Fitting a nanobody to an NYN domain-containing protein

This site on an NYN domain-containing protein poses a problem of mixed chemistry. Its helices present a hydrophobic patch bordered by lysines and acidic side chains, so a binder has to cover nonpolar surface while leaving nearby charges with either water or a partner. Every structure and binding outcome here is computed, and none is measured.

Target sequence: MPKVKKHPTIYAFIDSQNLNLGTNKDIYRGKRRIYQGWKLDFKKFNQYLTDKFRAQKAFLFIGYIKQNRNLYRRLTSYGYTLIFKPTVKDNHGKPKGNVDAELVLHAAKTQYDRYDKAVIVAGDGDYYCLHEFLEKNKKLLKIIIPNRKSESSLLKKFQKYKVFIERDRDKVEFKP

Starting nanobody: EVQLVESGGGLVQAGGSLRLSCVASGIDLSTSFVAWYRQPPGNERDWVATIYLEITLYADSVKGRFTVSRDNAKNTLYLQMNSLEPEDTATYYCWDYDSIIWGQGTLVTVSS

Co-folded model of the target and the binder:
């Protein structure tokens, strides 16, 4: 009998800054803390993507900083495919937040024909056009929201695709 | 042969508007991943906006003020710039990701 492929090919596309800052930053409403940050374990997170979604590849979109070569080597050893983007700093030397055109390029064009469904890891609204595009073409599996208290209101129309990573915190939290 | 030609730059007062054009030949913009970048004097090129199919993306610094679009019949990319600030002063380039081709640029100067 010929082999029949039973499972879709699933790729994950990860905005590393959004994921890291979303999980590890406290959030305040006025002086009240409405979210307490925690430290994500990126090795456990890649395993989580494999276990929960059967992701075959996880693309991590990250800025290149020469001093972080050991970090990049570790992330690659965890199984991520790193896609570097230039870091643009503000007037105070801090990296600027940006919409990651590289993530969109890979999900919507470069890798598009190589996967059946995508998991998008970002909670801001800058990717809502990508989400609409993937949904329209039946290629959106899930949107992993790093922080439910900071997610964009633009994502309300995608409620059925949302996975809030904090609900699986025990599986992905770094524990020294 | 791929060519990208920007135009529409000039001097404008703060708060004003300007529309840039990028005419392409050798590629079909309707199926291309293309972007606007800008280079302020003495600085690196900064990403401004991207368009691919129905997907548009904007840098935080221009969101709500700039709109990228294209006219597929004219194979032309546009950048509509509203509420211009002196910090928007730069040479603006269009860029095609797959061919790795830049245009020659068009200078936008925003006076206070």
């Amino acid at each position: 009998m010929p082999k029949v492929k039973k499972h879709p090919t699933i790729y994950a596309f990860i905005d590393s800054q959004n994921l890291n800052l979303g999980t590890n930053k406290d959030i305040y409403r006025g002086k009240r803390r409405i979210y307490q940050g925690w430290k994500l374990d990126f090795k456990k997170f890649n395993q989580y993507l494999t276990d929960k979604f059967r992701a075959q590849k996880a693309f991590l979109f990250i800025g290149y900083i020469k001093q972080n070569r050991n970090l990049y080597r570790r992330l690659t050893s965890y199984g991520y495919t790193l896609i570097f983007k230039p870091t643009v700093k503000d007037n105070h030397g801090k990296p600027k937040g940006n919409v990651d055109a590289e993530l969109v390029l890979h999900a919507a064009k470069t890798q598009y024909d190589r996967y059946d469904k995508a998991v998008i890891v970002a909670g801001d609204g800058d990717y809502y056009c990508l989400h609409e595009f993937l949904e329209k073409n039946k290629k959106l599996l899930k949107i992993i929201i790093p922080n439910r208290k900071s997610e964009s209101s633009l994502l309300k129309k995608f409620q059925k695709y949302k996975v809030f990573i904090e609900r699986d915190r025990d599986k992905v939290e770094f524990k020294p | 042969e791929v060519q990208l030609v920007e135009s529409g730059g000039g001097l404008v007062q703060a708060g004003g508007s300007l529309r840039l054009s990028c005419v392409a030949s050798g590629i079909d913009l309707s199926t291309s991943f293309v972007a606007w970048y800008r280079q302020p004097p003495g600085n690196e090129r900064d990403w401004v906006a991207t368009i691919y199919l129905e997907i548009t993306l904007y840098a935080d610094s221009v969101k709500g003020r700039f709109t990228v679009s294209r006219d597929n019949a004219k194979n032309t990319l546009y950048l509509q710039m509203n509420s211009l600030e002196p910090e928007d002063t730069a040479t603006y380039y269009c860029w095609d990701y797959d061919s790795i081709i830049w245009g020659q640029g068009t200078l936008v100067t925003v006076s206070s």

Numbering runs sequentially along each chain and follows no antibody scheme. At the outset, the binder's CDR loops cover target Ala101, Val104, Leu105, Ala108 and Phe133, while binder Glu54, Lys63 and Asp98 form salt bridges with target Lys136, Asp126 and Lys109, respectively. Each round makes replacements in the best design so far and is judged against it.

Round 1. Y52F removes the hydroxyl from CDR2 Tyr52, which rests against target Ala108 and Lys109. Bearing this replacement, the binder is predicted to bind less strongly. Phe52 keeps both contacts, but binder Phe33 loses touch with target Ala101. A small change in seating may be responsible, and the starting design stays.

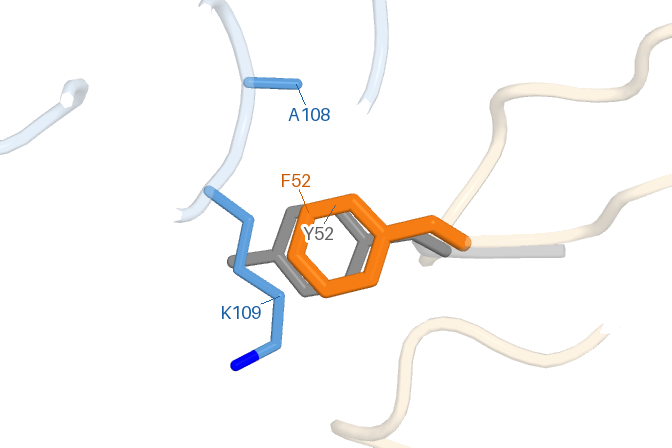
Y52F beside target Ala108 and Lys109, with the old side chain gray, the new one orange and target residues blue. Only one of the repeated predictions is pictured each time, with dashes for its possible hydrogen bonds; only those that persist from model to model count as bonds in the text.

Round 2. Y52Q exchanges the same ring, over target Ala108 and Lys109, for a flexible amide. There is reason to expect that this makes binding much weaker. The binder can no longer be placed reliably, which suggests that position 52 needs more nonpolar surface than glutamine offers.

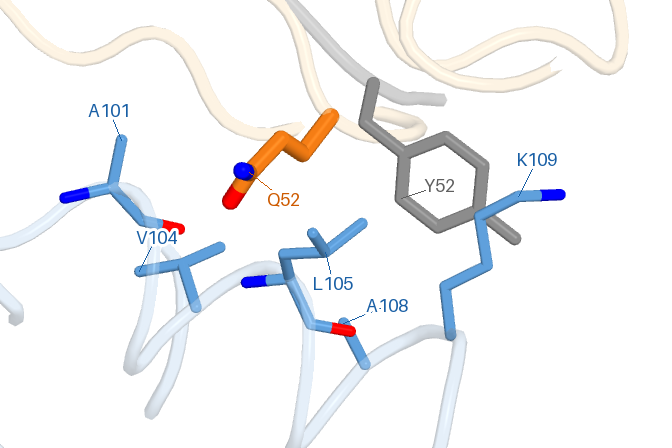
Y52Q laid onto the earlier pose, near target Leu105, Ala108 and Lys109.

Round 3. Y97G removes the side chain of CDR3 Tyr97, which lies against target Leu105. Predicted binding after Y97G is far weaker, and no dependable arrangement emerges. Glycine gives up packing and loosens the backbone, costs that this design apparently cannot absorb.

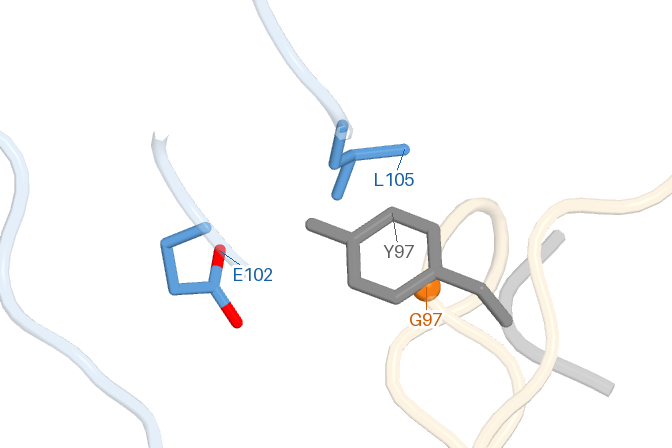
Y97G with target Glu102 and Leu105.

Round 4. L57F/D98K alters CDR2 Leu57, which contacts target Val99, Ala101 and Val104, and CDR3 Asp98, the partner of target Lys109. Incorporating the pair is expected to reduce affinity sharply. The binder's placement becomes uncertain. Facing one lysine with another could be repulsive, and the ring could crowd its neighbours, but the effects cannot be separated.

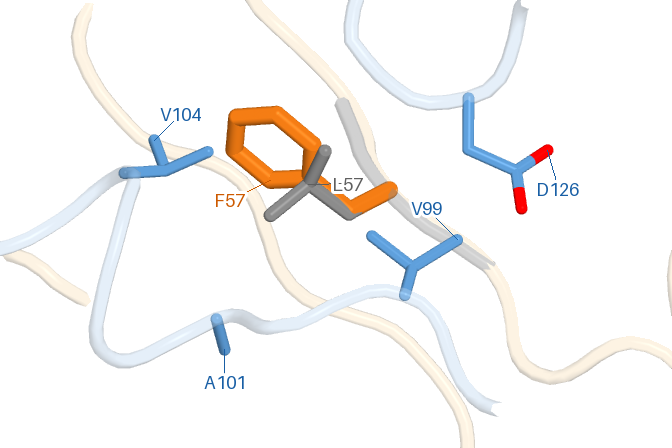
L57F laid onto the earlier pose, among target Val99, Ala101, Val104 and Asp126.

Round 5. I55T/L57M changes Leu57 again, along with CDR2 Ile55, which nestles among target Val104, Cys129, Leu130 and Phe133. The prediction classes this mutant as strongly affinity-reducing, with no trustworthy binding geometry. Threonine brings a hydroxyl into nonpolar surroundings and methionine adds flexibility, so either could be at fault.

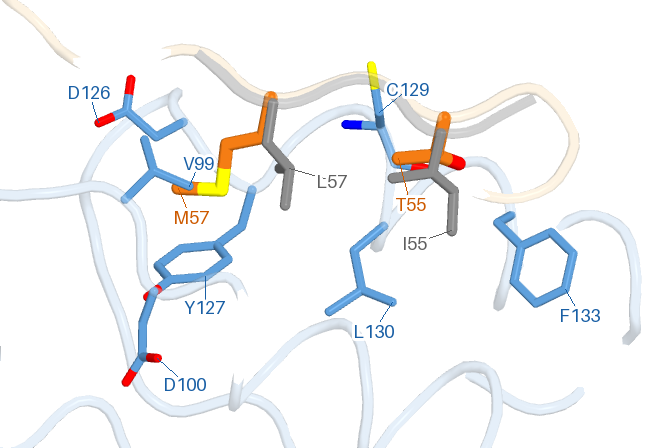
I55T/L57M laid onto the earlier pose, near target Val99, Cys129, Leu130 and Phe133.

Round 6. F33L/Y52L/L53R/D98G spans all three CDRs. Phe33 in CDR1 covers target Ala101, Val104 and Leu105, Leu53 in CDR2 meets target Phe133, and binder Tyr52 and Asp98 both engage target Lys109. With these replacements, the binder is predicted to bind less strongly. Binder Arg53 gains a hydrogen bond to the backbone of target Ala108, the backbone of binder Thr31 gains one to target Lys109, and Leu52 adds target Val104. However, Leu33 retains only target Leu105, Leu57 loses target Ala101, and Gly98 cannot form the salt bridge. The losses seem to outweigh the gains.

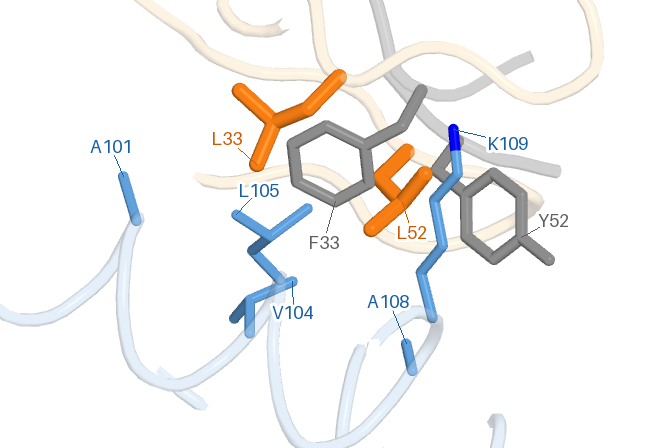
F33L/Y52L with target Ala101, Val104, Leu105, Ala108 and Lys109.

Round 7. Y52V/I55Y/L57F/Y97L redistributes bulk, shrinking the tyrosines over target Ala108 and Leu105 and putting rings in place of the two aliphatic residues at target Val104. There is reason to expect much weaker binding. No credible complex is found, so poor shape matching is only a guess, and no single replacement can be blamed.

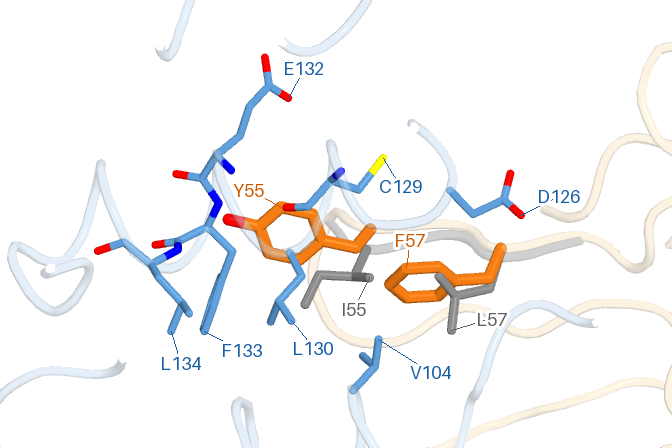
I55Y/L57F laid onto the earlier pose, near target Val104, Cys129, Leu130 and Phe133.

Round 8. F33Y adds a hydroxyl to the ring that sits on target Ala101, Val104 and Leu105. Modelled binding after F33Y is far weaker, and the binder finds no settled position. The hydroxyl probably lacks room or a hydrogen-bonding partner on this nonpolar surface. The starting nanobody remains the best design so far.

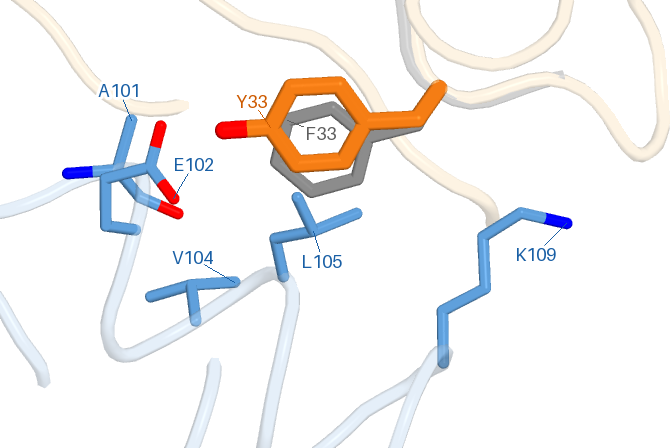
F33Y laid onto the earlier pose, facing target Ala101, Val104 and Leu105.

Round 9. I100K puts a charge in place of CDR3 Ile100, which has no lasting contact with the target. Incorporating I100K is predicted to boost affinity, and it is carried forward. Lys100 makes no consistent contact in this model either, so the contacts do not explain the gain.

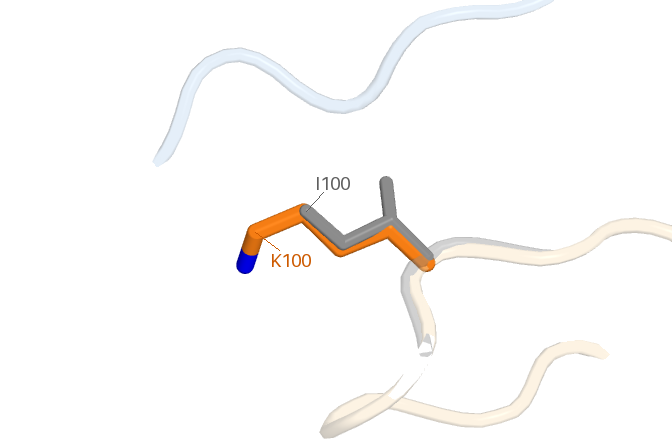
I100K, with the old binder laid onto the new pose and no target residue near enough to draw.

Round 10. T50L/Y97G enlarges CDR2 Thr50, which only grazes target Ala101, and removes the Tyr97 ring from target Leu105. This mutant is classed as affinity-enhancing in the prediction and becomes the best design so far. The binder shifts, and Leu50 presses against target Ala101 and Val104. Binder Trp95 reaches target Glu102, Leu57 trades target Ala101 for Cys129, and the Thr31 backbone hydrogen-bonds to target Lys109, although Ile55 leaves target Val104. Because Y97G alone was damaging in round 3, its cost evidently depends on context. Leu50 plausibly supplies a new anchor, though Lys100 is now present too.

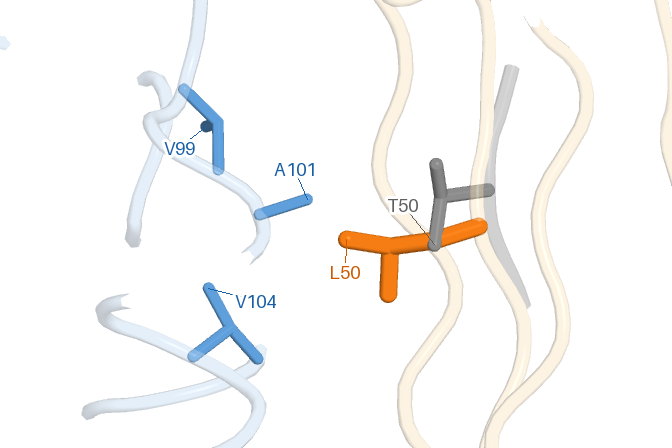
T50L with target Val99, Ala101 and Val104.

Round 11. F33W/L57V enlarges Phe33, now on target Val104 and Leu105, and shortens Leu57, now on target Val104 and Cys129. Bearing both, the binder is expected to bind far less strongly, and they are dropped. Its orientation is unresolved. Tryptophan may be too large for the space, or valine too short to fill its own.

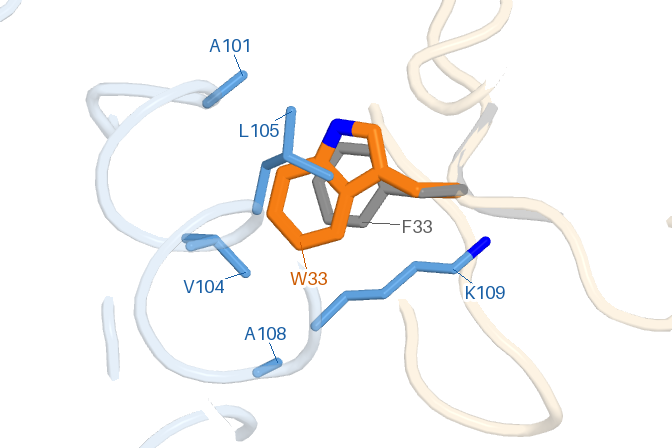
F33W laid onto the earlier pose, near target Val104, Leu105 and Ala108.

Round 12. L29I/Y52F/L53K/T56V changes CDR1 Leu29, which has no stable target contact, and three CDR2 residues: Tyr52 on target Ala108 and Lys109, Leu53 on target Phe133, and Thr56, which brushes target Cys129. There is reason to expect stronger binding, and all four are kept. Their contacts are unchanged, with Lys53 presumably using its hydrocarbon stem against target Phe133. Elsewhere, binder Tyr37 and Trp95 gain target Pro86, and Ile55 recovers target Val104. The benefit may lie in overall seating, and it cannot be assigned to Y52F, which was unfavorable alone in round 1.

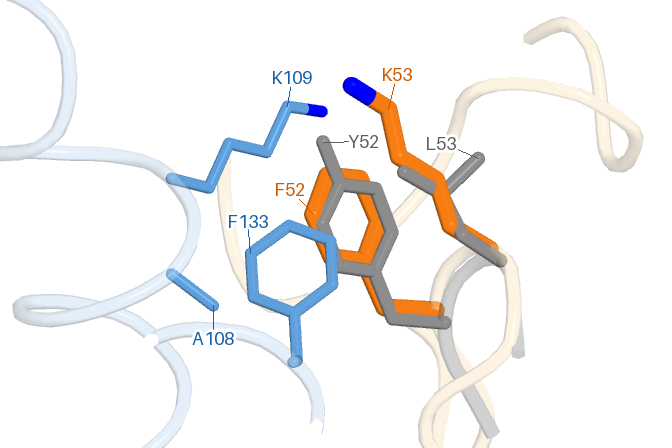
Y52F/L53K with target Ala108, Lys109 and Phe133.

Round 13. F33M/G97P replaces the ring on target Val104 and Leu105 with a flexible chain, and stiffens CDR3 where Gly97 skims target Leu105. Computed binding after this pair is far weaker, so it is discarded. Met33 keeps both neighbours, and Pro97 lightly touches target Glu102 and Leu105. However, binder Thr31, Tyr37 and Lys53 lose target Lys109, Pro86 and Phe133, respectively, suggesting a disturbance that spreads across the interface.

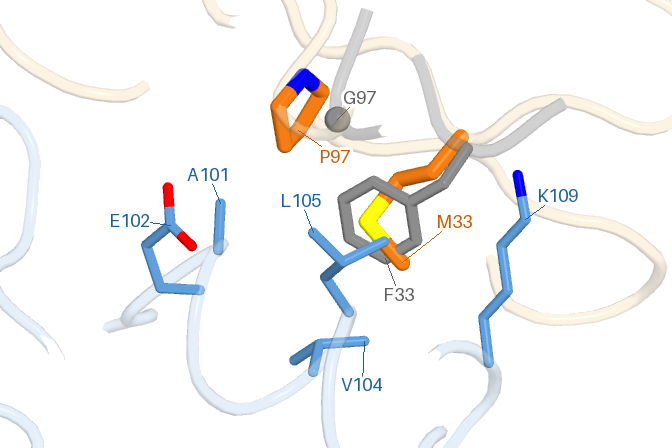
F33M/G97P with target Glu102, Val104, Leu105 and Lys109.

Round 14. I55V trims one carbon from Ile55, which contacts target Val104 and Phe133. Incorporating I55V is predicted to reduce affinity, so isoleucine stays. Val55 holds target Phe133 and picks up Cys129 but loses Val104. The longer side chain probably spans this patch better.

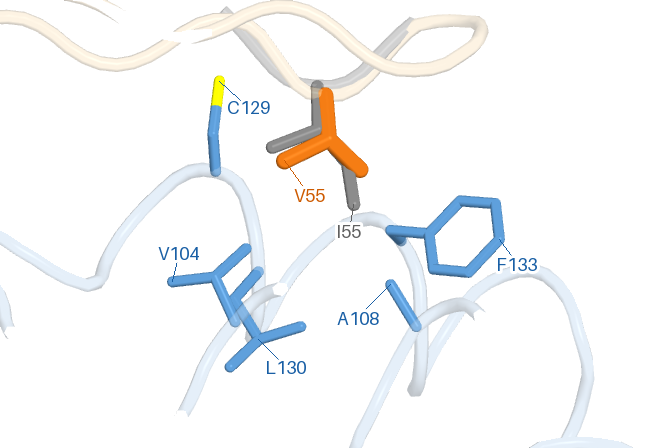
I55V among target Val104, Cys129, Leu130 and Phe133.

Round 15. L50R introduces a long, charged side chain where Leu50 meets target Ala101 and Val104. The prediction classes it as strongly affinity-reducing, and leucine is retained. No reliable complex results, probably because arginine is hard to fit and costly to strip of water against these nonpolar residues.

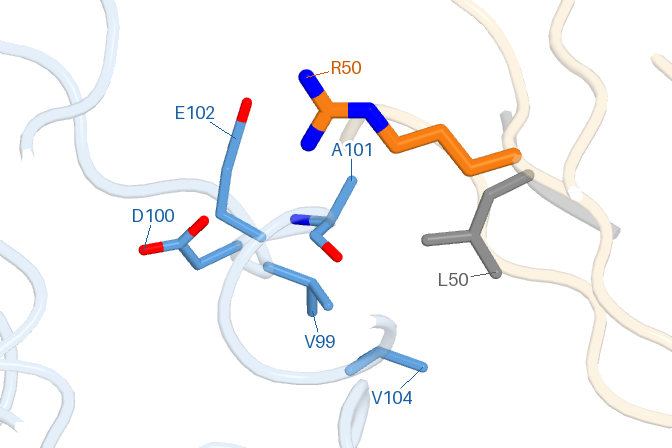
L50R laid onto the earlier pose, near target Val99, Ala101 and Val104.

Round 16. F33I/F52Y replaces the ring on target Val104 and Leu105 with a branched chain, and restores the hydroxyl beside target Ala108 and Lys109. Bearing this pair, the binder is predicted to bind less strongly, and neither is kept. Both positions hold their partners. Binder Arg45, Trp95 and Trp102 gain contacts with target Val88, Ala101 and Thr87, respectively, while Tyr37 loses target Pro86 and Leu57 loses target Val104. This mixed exchange does not clearly explain the result.

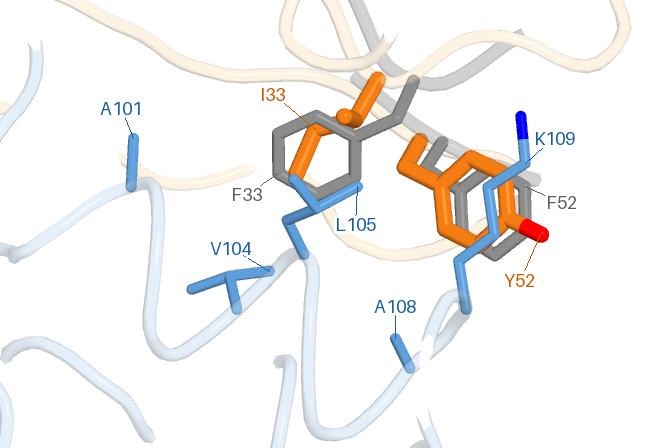
F33I/F52Y with target Val104, Leu105, Ala108 and Lys109.

The best design overall comes from round 12. It carries L29I/T50L/Y52F/L53K/T56V/Y97G/I100K, has a confidently modelled interface, and is predicted to bind far more strongly than the starting nanobody.

Final sequence: EVQLVESGGGLVQAGGSLRLSCVASGIDISTSFVAWYRQPPGNERDWVALIFKEIVLYADSVKGRFTVSRDNAKNTLYLQMNSLEPEDTATYYCWDGDSKIWGQGTLVTVSS

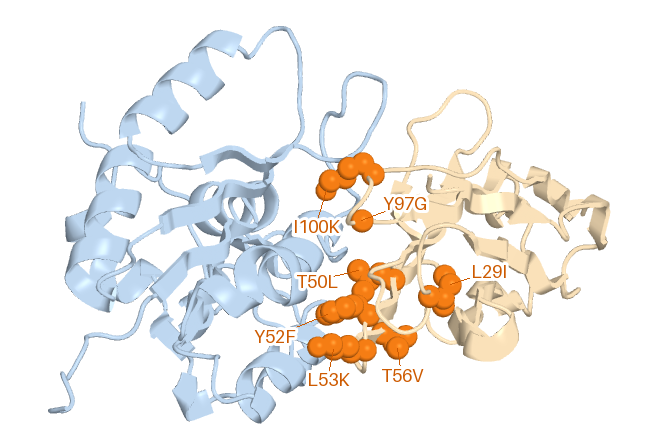
The final complex, with the target pale blue, the binder pale orange and side chains that differ from the start as orange spheres.

For this target, the predictions favor a closely fitted hydrophobic centre. Binder position 33 does best as phenylalanine over target Val104 and Leu105, although only tyrosine was tried there in isolation. Leucine suits position 50 against target Ala101 and Val104, and an aromatic ring suits position 52 against target Ala108 and Lys109. Isoleucine at 55 and leucine at 57 link target Val104 to Phe133 and Cys129, respectively.

Around that centre, the favored design pairs opposite charges: binder Asp98 with target Lys109, binder Lys63 with target Asp126 and, in the final model, binder Lys100 with target Glu102. The binder's Tyr37, Trp95 and Trp102 gather on target Pro86, while its framework Glu44 and Trp47 extend the interface to target loop residues including His92 and Val99.

The predictions disfavor a hydroxyl at binder position 33, arginine at 50, glutamine at 52 and a shorter side chain at 55. They also argue, less directly, against a ring at 57 or loss of the acid at 98. Removing the ring at 97 is favored only in the company of other changes, here with new hydrophobic packing at position 50.